Designing a helical minibinder against GrpE

This site on GrpE from Eubacteriales mixes aromatic and aliphatic side chains with charged groups and exposed backbone. A binder has to cover the greasy patches without leaving the polar atoms between them buried and unpaired. All structures and outcomes here come from computer models, and none has been checked by experiment.

Target sequence: MNLIGKWKVKELPVYPEPGKMIFVAVEDFPKYITDEDLLNDYMQQASFIYEFCEDGTVETMMPIPEEMMEKAKEQGAKIKGNYGVIDTTVWKEEDGKIFYDTKINGTVMDEPVSSFAEIKEAEDGTIRFNAGFTVLERV

Starting binder, 67 residues in three helices: MLLEFLEEKMREWMADLDEEEFLKKYRRAARELNEMLEAGKDPIDAVIFVLIQAQEMYNYYRGFLRN

Predicted structure:
């Protein structure tokens, strides 16, 4: 499995009825999400690009509207074309599995929460990101 | 306790939001967490996912101020 490169959101979880979760493709969001504010939220979540770099980093990138580009540069944002890097974390291979650092740790229900979450590849070449609930495909 | 962990982490990241803005983001996150739990998803995986989503959306809104 080669993770190096750019990945875009293919599917996100949607909850069509109590007790049910399904993965819905970005182009199908309007068929399942009727609330306008929620739909906009889903579309914004789906705009992120994730780049796995050879140096062991993972960069989360957002599209920057043209009118905001100069402000982003003034604030020192790392710019890649029309995208800005909004977060950087690390990935690693351990015991034949791939993990990335969510930067979330602490204690929940009296159990320590590891900040590293596993990334799994599906048969169709997509990967399960963000604790398995964000489906990514290669750009 | 799971919702308390969710709120604790969100308040750490979003300390400079006013209460009204914070509560909007928290309610969205908590609603999805509850839906995931109702769908039988692992509680730890679910809260991690919801927290990551909340953080990314916060960075999206505040990307220029954080960077």
């Amino acid at each position: 499995m080669n993770l190096i490169g750019k990945w875009k959101v293919k599917e996100l979880p949607v909850y069509p009825e109590p007790g049910k979760m399904i993965f819905v493709a970005v182009e199908d969001f309007p068929k399942y999400i009727t609330d306008e504010d929620l739909l906009n939220d889903y579309m914004q979540q789906a705009s992120f690009i994730y780049e796995f770099c050879e140096d062991g980093t993972v960069e989360t990138m957002m599209p920057i509207p043209e009118e905001m580009m100069e402000k982003a540069k003034e604030q020192g944002a790392k710019i890649k074309g029309n995208y800005g890097v909004i977060d950087t974390t690390v990935w690693k291979e351990e015991d034949g599995k791939i993990f990335y650092d969510t930067k979330i740790n602490g204690t929940v229900m009296d159990e320590p929460v590891s900040s590293f979450a596993e990334i799994k590849e599906a048969e169709d070449g997509t990967i399960r990101f963000n604790a398995g609930f964000t489906v990514l495909e290669r750009v | 306790m799971l919702l308390e962990f969710l709120e604790e982490k969100m308040r750490e990241w979003m300390a400079d939001l006013d209460e009204e803005e914070f509560l909007k983001k928290y309610r969205r996150a908590a609603r999805e967490l509850n839906e995931m739990l109702e769908a039988g998803k692992d509680p730890i995986d679910a809260v991690i996912f919801v927290l990551i989503q909340a953080q990314e959306m916060y960075n999206y809104y505040r990307g220029f101020l954080r960077n």

Each trial edits the best design so far and is compared with it. Edited residues belong to the binder, and the residues they touch belong to the target.

1. Aspartate goes in place of Glu32, a second-helix residue that lies against the target's Tyr15 and hydrogen-bonds to it. The variant underperforms in silico. Asp32 only grazes the ring and makes no hydrogen bond, so the same charge on a shorter side chain probably falls out of reach.

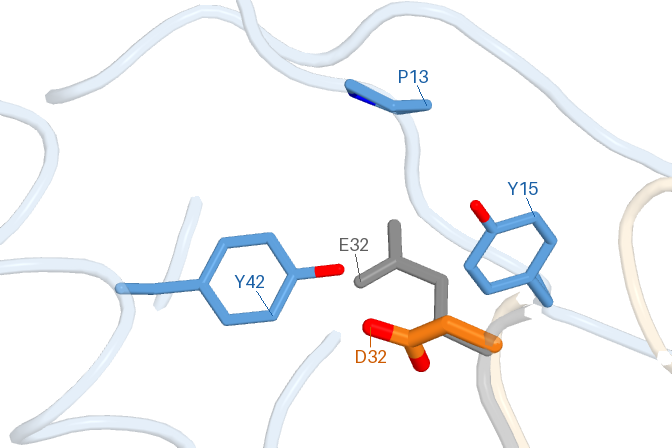
Aspartate in place of Glu32 near the target's Pro13, Tyr15 and Tyr42, with the old side chain gray, the new one orange and target residues blue. The close-ups each come from a single predicted structure, whose polar contacts are dashed; the text follows the consensus of the predictions, so the two can differ.

2. The third helix takes serine in place of Gln53, threonine in place of Glu56 and leucine in place of Asn59. Gln53 hydrogen-bonds to the target's Gln45, Glu56 touches Phe48 and hydrogen-bonds to Tyr50, and Asn59 meets Ile86. Predicted binding is about the same. Both hydrogen bonds disappear, while Leu59 reaches Asp87 as well as Ile86. Either those bonds contribute little or the added packing offsets them.

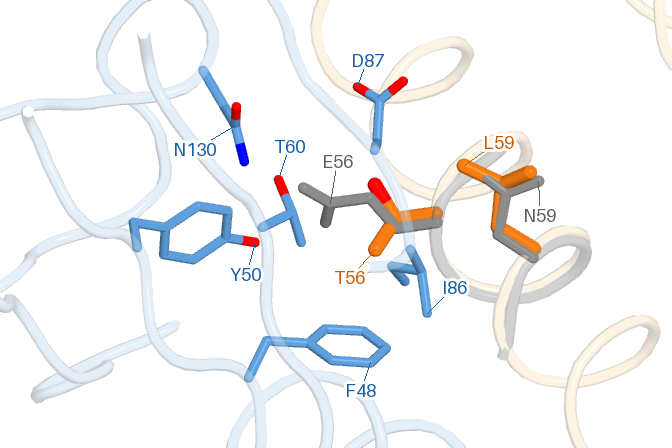
Threonine in place of Glu56 and leucine in place of Asn59, with the target's Phe48, Tyr50, Ile86 and Asp87.

3. This trial puts alanine in place of Met1, glutamine in place of Lys41 and tyrosine in place of Leu51. Met1 brushes the target's Met109, the loop residue Lys41 rests against Met21 and Phe133, and Leu51 meets Ile104. Predicted binding is weaker. Ala1 has no lasting contact, but Gln41 and Tyr51 keep the same partners, leaving the decline largely unexplained.

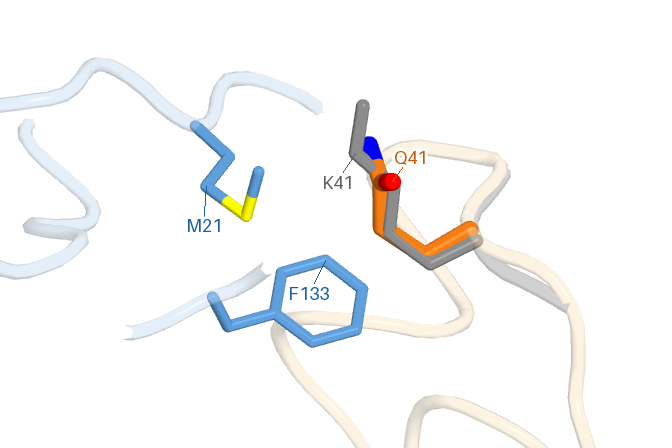
Glutamine in place of Lys41, beside the target's Met21 and Phe133.

4. Arginine goes in place of Gln55, a third-helix residue in only light contact with the target's Thr102. This design outperforms the start in silico. Arg55 hydrogen-bonds to the backbone of Thr102, probably because its longer side chain brings a donor within reach of the carbonyl. The edit is carried forward.

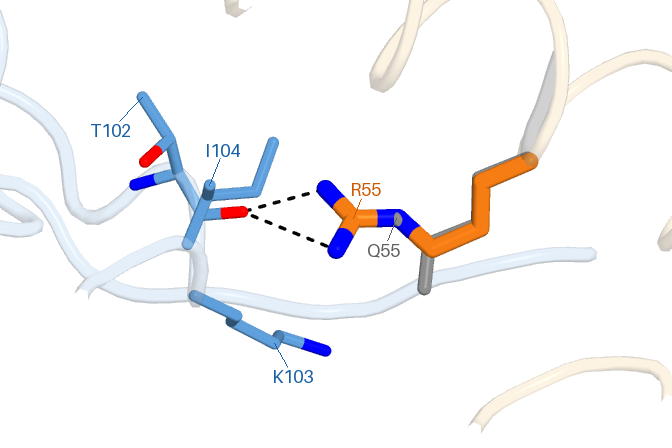
Arginine in place of Gln55, with the target's Thr102, Lys103 and Ile104.

5. Alanine goes in place of Asp45, which sits against the target's Phe133 early in the third helix. The prediction hardly moves. Ala45 still meets the ring, suggesting that the carboxylate adds little. The edit is not kept.

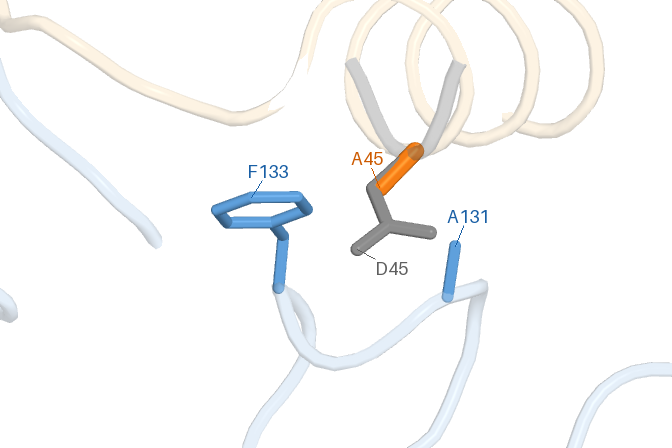
Alanine in place of Asp45, near the target's Ala131 and Phe133.

6. One turn along, the edit is isoleucine in place of Phe49, whose ring lies among the target's Pro13, Asn130 and Phe133. Predicted binding is far weaker. Ile49 picks up Ala131 but loses Pro13, and the binder's Lys41 and Asp45 lose contact with Met21 and Phe133, respectively. A short, branched side chain apparently cannot fill the space as a flat ring does.

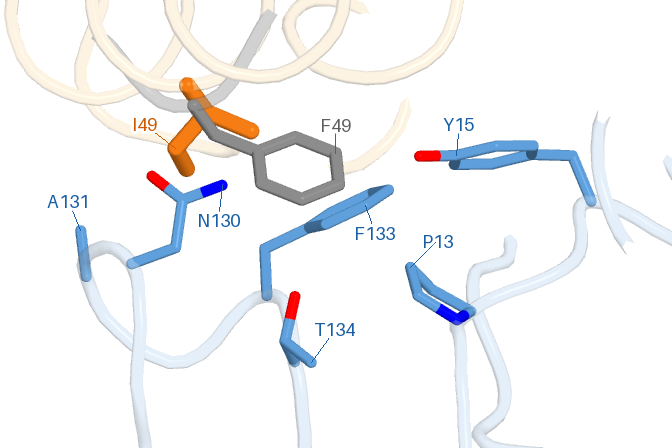
Isoleucine in place of Phe49, with the target's Pro13, Asn130, Ala131 and Phe133.

7. The edits are valine in place of Leu2, aspartate in place of Glu32 and valine in place of Leu51. The old residues respectively skim the target's Val108, hydrogen-bond to Tyr15 and touch Ile104. The set is computed to be unfavorable. The valines roughly preserve their contacts, while Asp32 again gives up the hydrogen bond. Trial 1 suggests that this could be enough to explain the result.

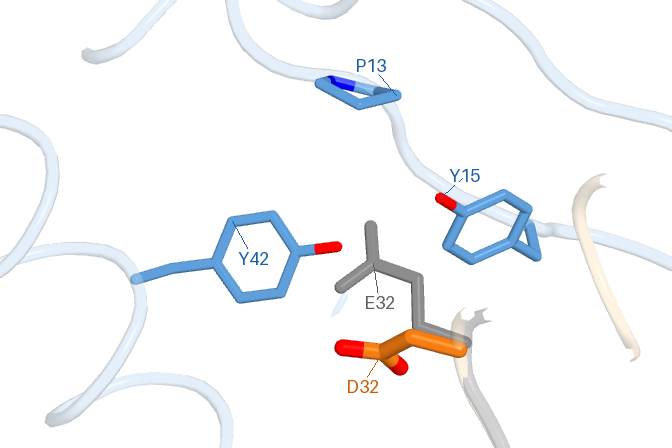
Aspartate in place of Glu32, with the target's Pro13, Tyr15 and Tyr42.

8. The far end of the third helix takes phenylalanine in place of Met57, isoleucine in place of Tyr60 and isoleucine in place of Gly63. Met57 touches the target's Gln44, Gln45 and Phe48. Tyr60 meets Gln44, Phe48 and Met62 and hydrogen-bonds to Gln44, while Gly63 has no lasting partner. Predicted binding is stronger. Phe57 trades Phe48 for Asp41, Ile60 keeps the packing without the hydrogen bond, and Ile63 reaches Ala72, Ala77 and Ile86. Covering that nonpolar patch is a plausible benefit, though no edit is tested alone. All three are carried forward.

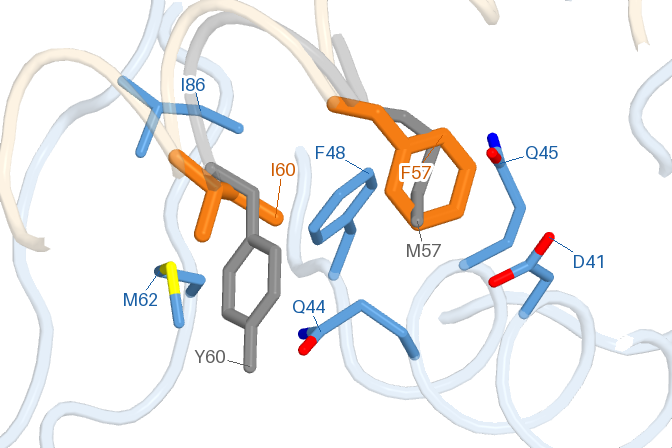
Phenylalanine in place of Met57 and isoleucine in place of Tyr60, with the target's Asp41, Gln44, Gln45, Phe48 and Met62.

9. Glutamine goes in place of Ala46, a third-helix residue at the edge of the target's Phe133. The variant underperforms by a wide margin in silico. Gln46 makes fuller contact with the ring, but the binder's Glu32 loses Tyr15 and its Ile44 loses Val108. The larger polar side chain may crowd this spot and shift the binder.

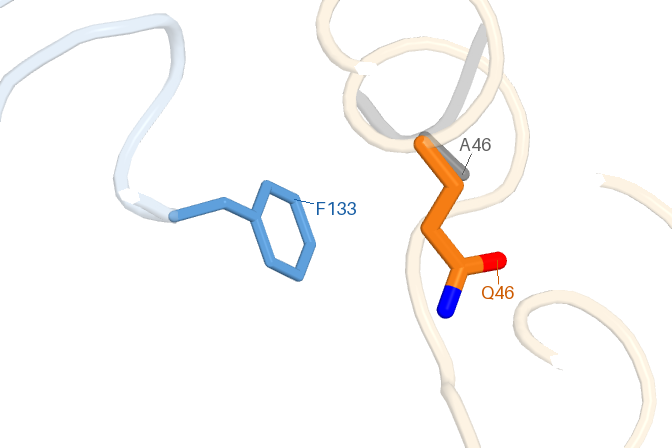
Glutamine in place of Ala46, beside the target's Phe133.

10. Asparagine goes in place of Glu35, which leans on the target's Tyr15 from the second helix. The edit is computed to be neutral. Asn35 retains the contact, so the charge here seems dispensable. The best design so far is unchanged.

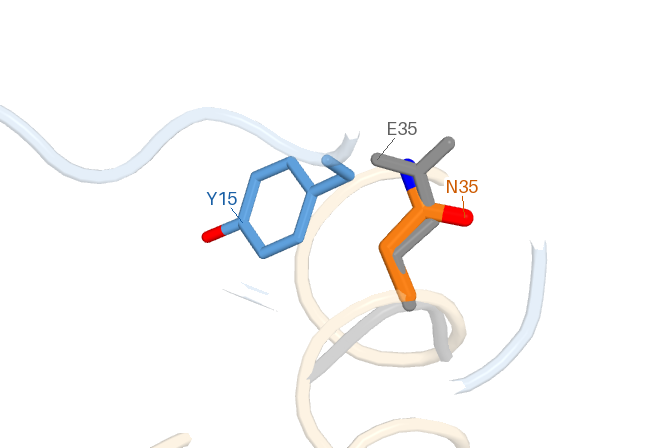
Asparagine in place of Glu35, beside the target's Tyr15.

11. This trial combines leucine in place of Met36, glutamine in place of Lys41 and leucine in place of Ile63. Met36 spans the target's Tyr15 and Phe133, Lys41 touches Met21 and Phe133, and Ile63 covers Ala72, Ala77 and Ile86. Predicted binding stays level. Of these contacts only Ala72 is lost, which suggests that side chains of similar bulk can do the same work.

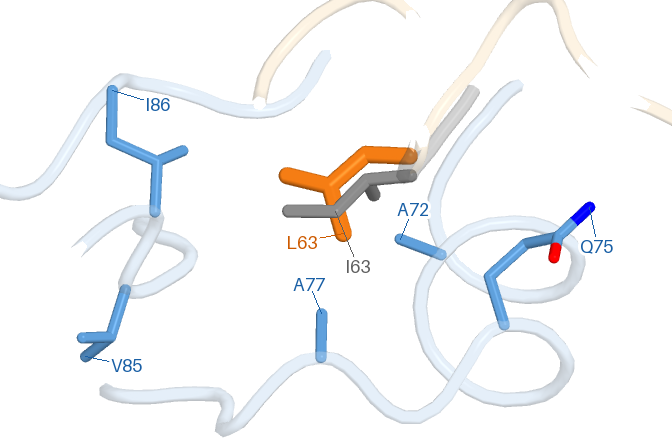
Leucine in place of Ile63, with the target's Ala72, Ala77 and Ile86.

12. The edits are isoleucine in place of Phe5, threonine in place of Phe64 and isoleucine in place of Leu65. From the first helix, Phe5 touches the target's Ile104 and Val108. Phe64 lies among Met62, Ile64, Met68 and Ala72 and bonds through its backbone to Lys71, which Leu65 grazes. The variant performs about equally in silico. Ile5 keeps only Val108, Thr64 makes just glancing contacts, and Ile65 takes over the backbone bond. New contacts from the binder's Leu2 and Pro43 to Met109 may compensate, but neither ring appears essential.

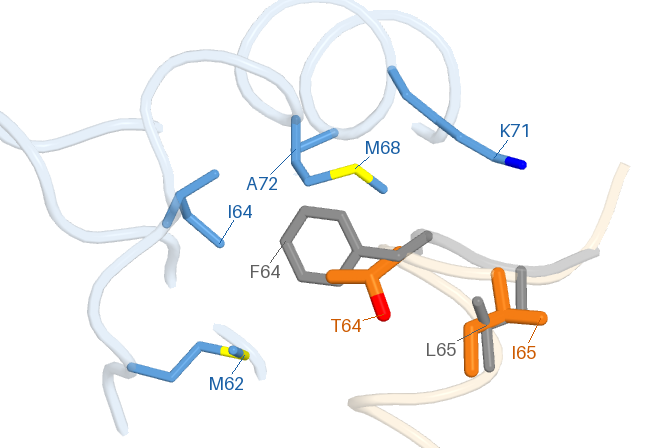
Threonine in place of Phe64 and isoleucine in place of Leu65, with the target's Met62, Ile64, Met68, Lys71 and Ala72.

13. Methionine goes in place of each of Glu32, Ala39 and Lys41. Glu32 hydrogen-bonds to the target's Tyr15, Ala39 touches Lys20 and Met21, and Lys41 meets Met21 and Phe133. The combination is computed to be strongly unfavorable. Met39 spreads onto Tyr15 and Gly19, but Met32 has no stable contact and Met41 loses Met21. The missing Tyr15 hydrogen bond is a likely contributor, though the other edits may share the cost.

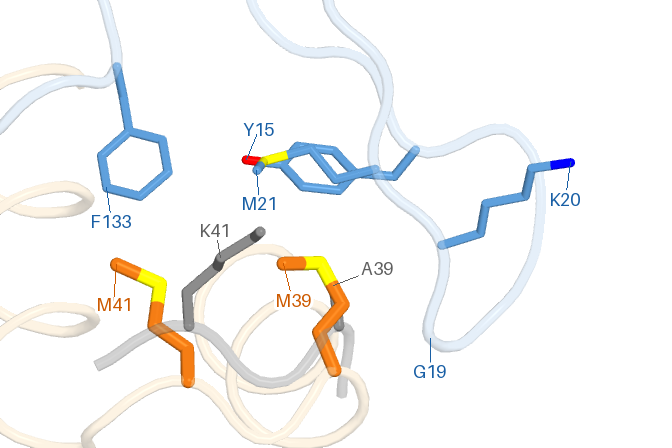
Methionine in place of Ala39 and Lys41, with the target's Tyr15, Gly19, Lys20, Met21 and Phe133.

14. This trial puts valine in place of Ala39, tyrosine in place of Phe49 and isoleucine in place of Leu65. Ala39 meets the target's Lys20 and Met21, Phe49 touches Pro13, Asn130 and Phe133, and Leu65 skims Lys71. Predicted binding shows no clear change. Val39 adds Gly19, Ile65 stays peripheral, and Tyr49 keeps the ring's partners while hydrogen-bonding to Gln45. Preserving the aromatic shape seems to matter more than the extra bond. These edits are not kept.

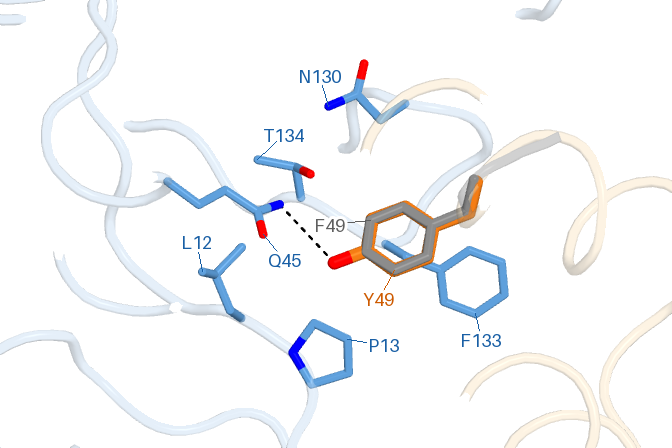
Tyrosine in place of Phe49, with the target's Pro13, Gln45, Asn130 and Phe133.

15. Alanine in place of Asp45 returns, now in the design from trial 8, where the aspartate still touches the target's Phe133. The effect is computed to be negligible. Ala45 only brushes Ala131 and Phe133, so close packing here appears optional.

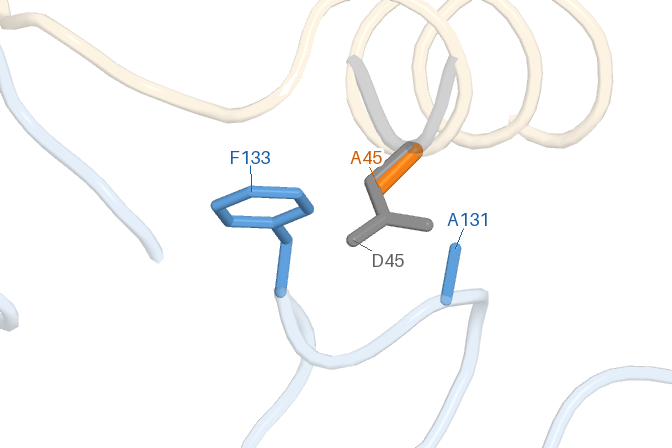
Alanine in place of Asp45, beside the target's Ala131 and Phe133.

16. The edits are serine in place of Phe5, histidine in place of Arg55 and glutamate in place of Phe64. Phe5 touches the target's Ile104 and Val108, Arg55 bonds to the Thr102 backbone and lies along Lys103, and Phe64 occupies the patch around Met62 and Met68. The design underperforms in silico. Ser5 loses contact, His55 merely grazes Asp87, and the binder's Ile63 leaves its patch. Glu64 forms a salt bridge with Lys71, which apparently cannot repay the combined losses.

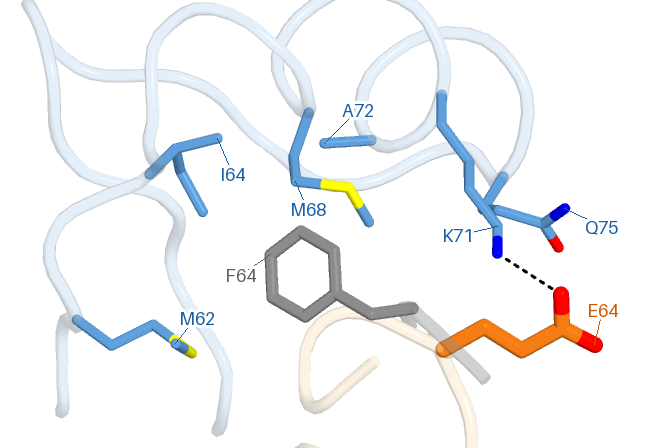
Glutamate in place of Phe64, with the target's Met62, Ile64, Met68 and Lys71.

17. This trial brings isoleucine in place of Phe5, arginine in place of Lys41 and methionine in place of Phe49. Phe5 meets the target's Ile104 and Val108, Lys41 meets Met21 and Phe133, and Phe49 meets Pro13, Asn130 and Phe133. Weaker binding is predicted. Arg41 keeps its partners, Ile5 holds only Val108 and Met49 only Phe133. Since Ile5 is tolerated in trial 12, the missing ring at 49 is the likelier cause.

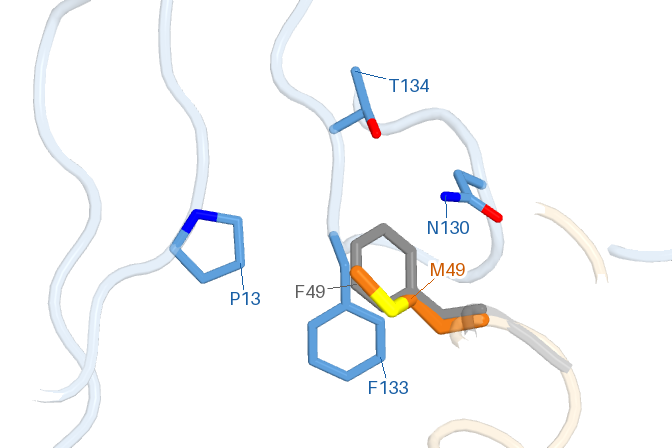
Methionine in place of Phe49, with the target's Pro13, Asn130 and Phe133.

18. The edits are glutamine in place of Met36, leucine in place of Phe49 and leucine in place of Ile60. Met36 touches the target's Tyr15 and Phe133, Phe49 touches Pro13, Asn130 and Phe133, and Ile60 touches Gln44, Phe48 and Met62. The set is computed to be highly unfavorable. Gln36 and Leu60 keep their partners, but Leu49 misses Pro13 and the binder's Ala39 loses Lys20 and Met21. This fits a need for a ring at 49, although a polar residue at 36 may also cost something.

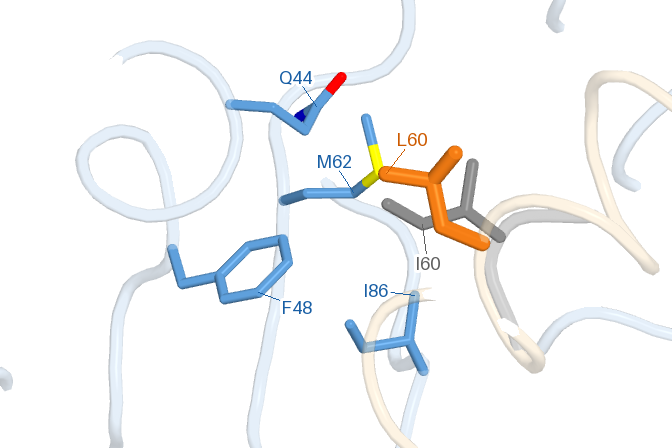
Leucine in place of Ile60, with the target's Gln44, Phe48, Met62 and Ile86.

19. This trial puts arginine in place of Glu12, leucine in place of Glu56 and leucine in place of Phe64. Glu12, in the first helix, has no regular target partner. Glu56 touches the target's Phe48 and hydrogen-bonds to Tyr50, and Phe64 sits among Met62, Ile64, Met68 and Ala72. The variant outperforms the best design so far in silico. Arg12 stays out of contact, Leu64 keeps the ring's partners, and Leu56 exchanges the hydrogen bond for packing against Phe48, Thr60, Ile86 and Asp87. A nonpolar side chain may suit this partly greasy spot better than a carboxylate, but the edits are not separated. All three are kept.

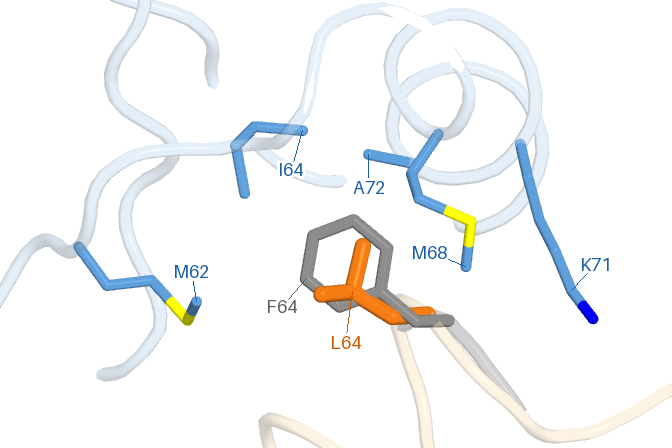
Leucine in place of Phe64, with the target's Met62, Ile64, Met68, Lys71 and Ala72.

The design from trial 19 is the best overall, combining the edits of trials 4, 8 and 19. Its predicted binding is far stronger than that of the start, and its interface is modelled with confidence.

Final binder: MLLEFLEEKMRRWMADLDEEEFLKKYRRAARELNEMLEAGKDPIDAVIFVLIQARLFYNIYRILLRN

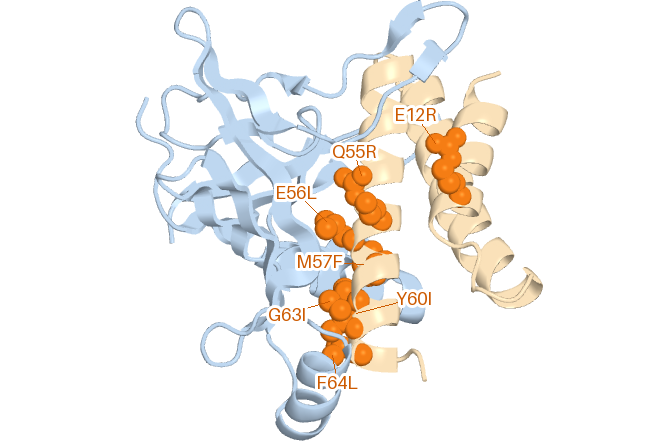
The final complex, with the target pale blue, the binder pale orange and side chains that differ from the start as orange spheres.

The predictions favor a binder whose third helix carries most of the interface. Binder position 49 wants phenylalanine or tyrosine against the target's Pro13, Asn130 and Phe133, with a small residue nearby at 46. Glutamate at 32 reaches the target's Tyr15, and arginine at 55 reaches the Thr102 backbone and, in the final model, forms a salt bridge with Asp87. Nonpolar side chains at binder positions 56, 57, 60, 63 and 64 are favored in combination, covering the target surface around Gln44, Phe48, Met62, Ala72 and Ile86. The binder's Ile48 and Ile52 also pack near Thr102 but are never varied, while positions 35 and 45 accept the substitutions tried.

The predictions argue against a nonaromatic residue at 49, glutamine at 46 and any edit at 32 that gives up the hydrogen bond to the target's Tyr15. They also caution against trading nonpolar coverage and the arginine at 55 for a salt bridge at the rim of the site.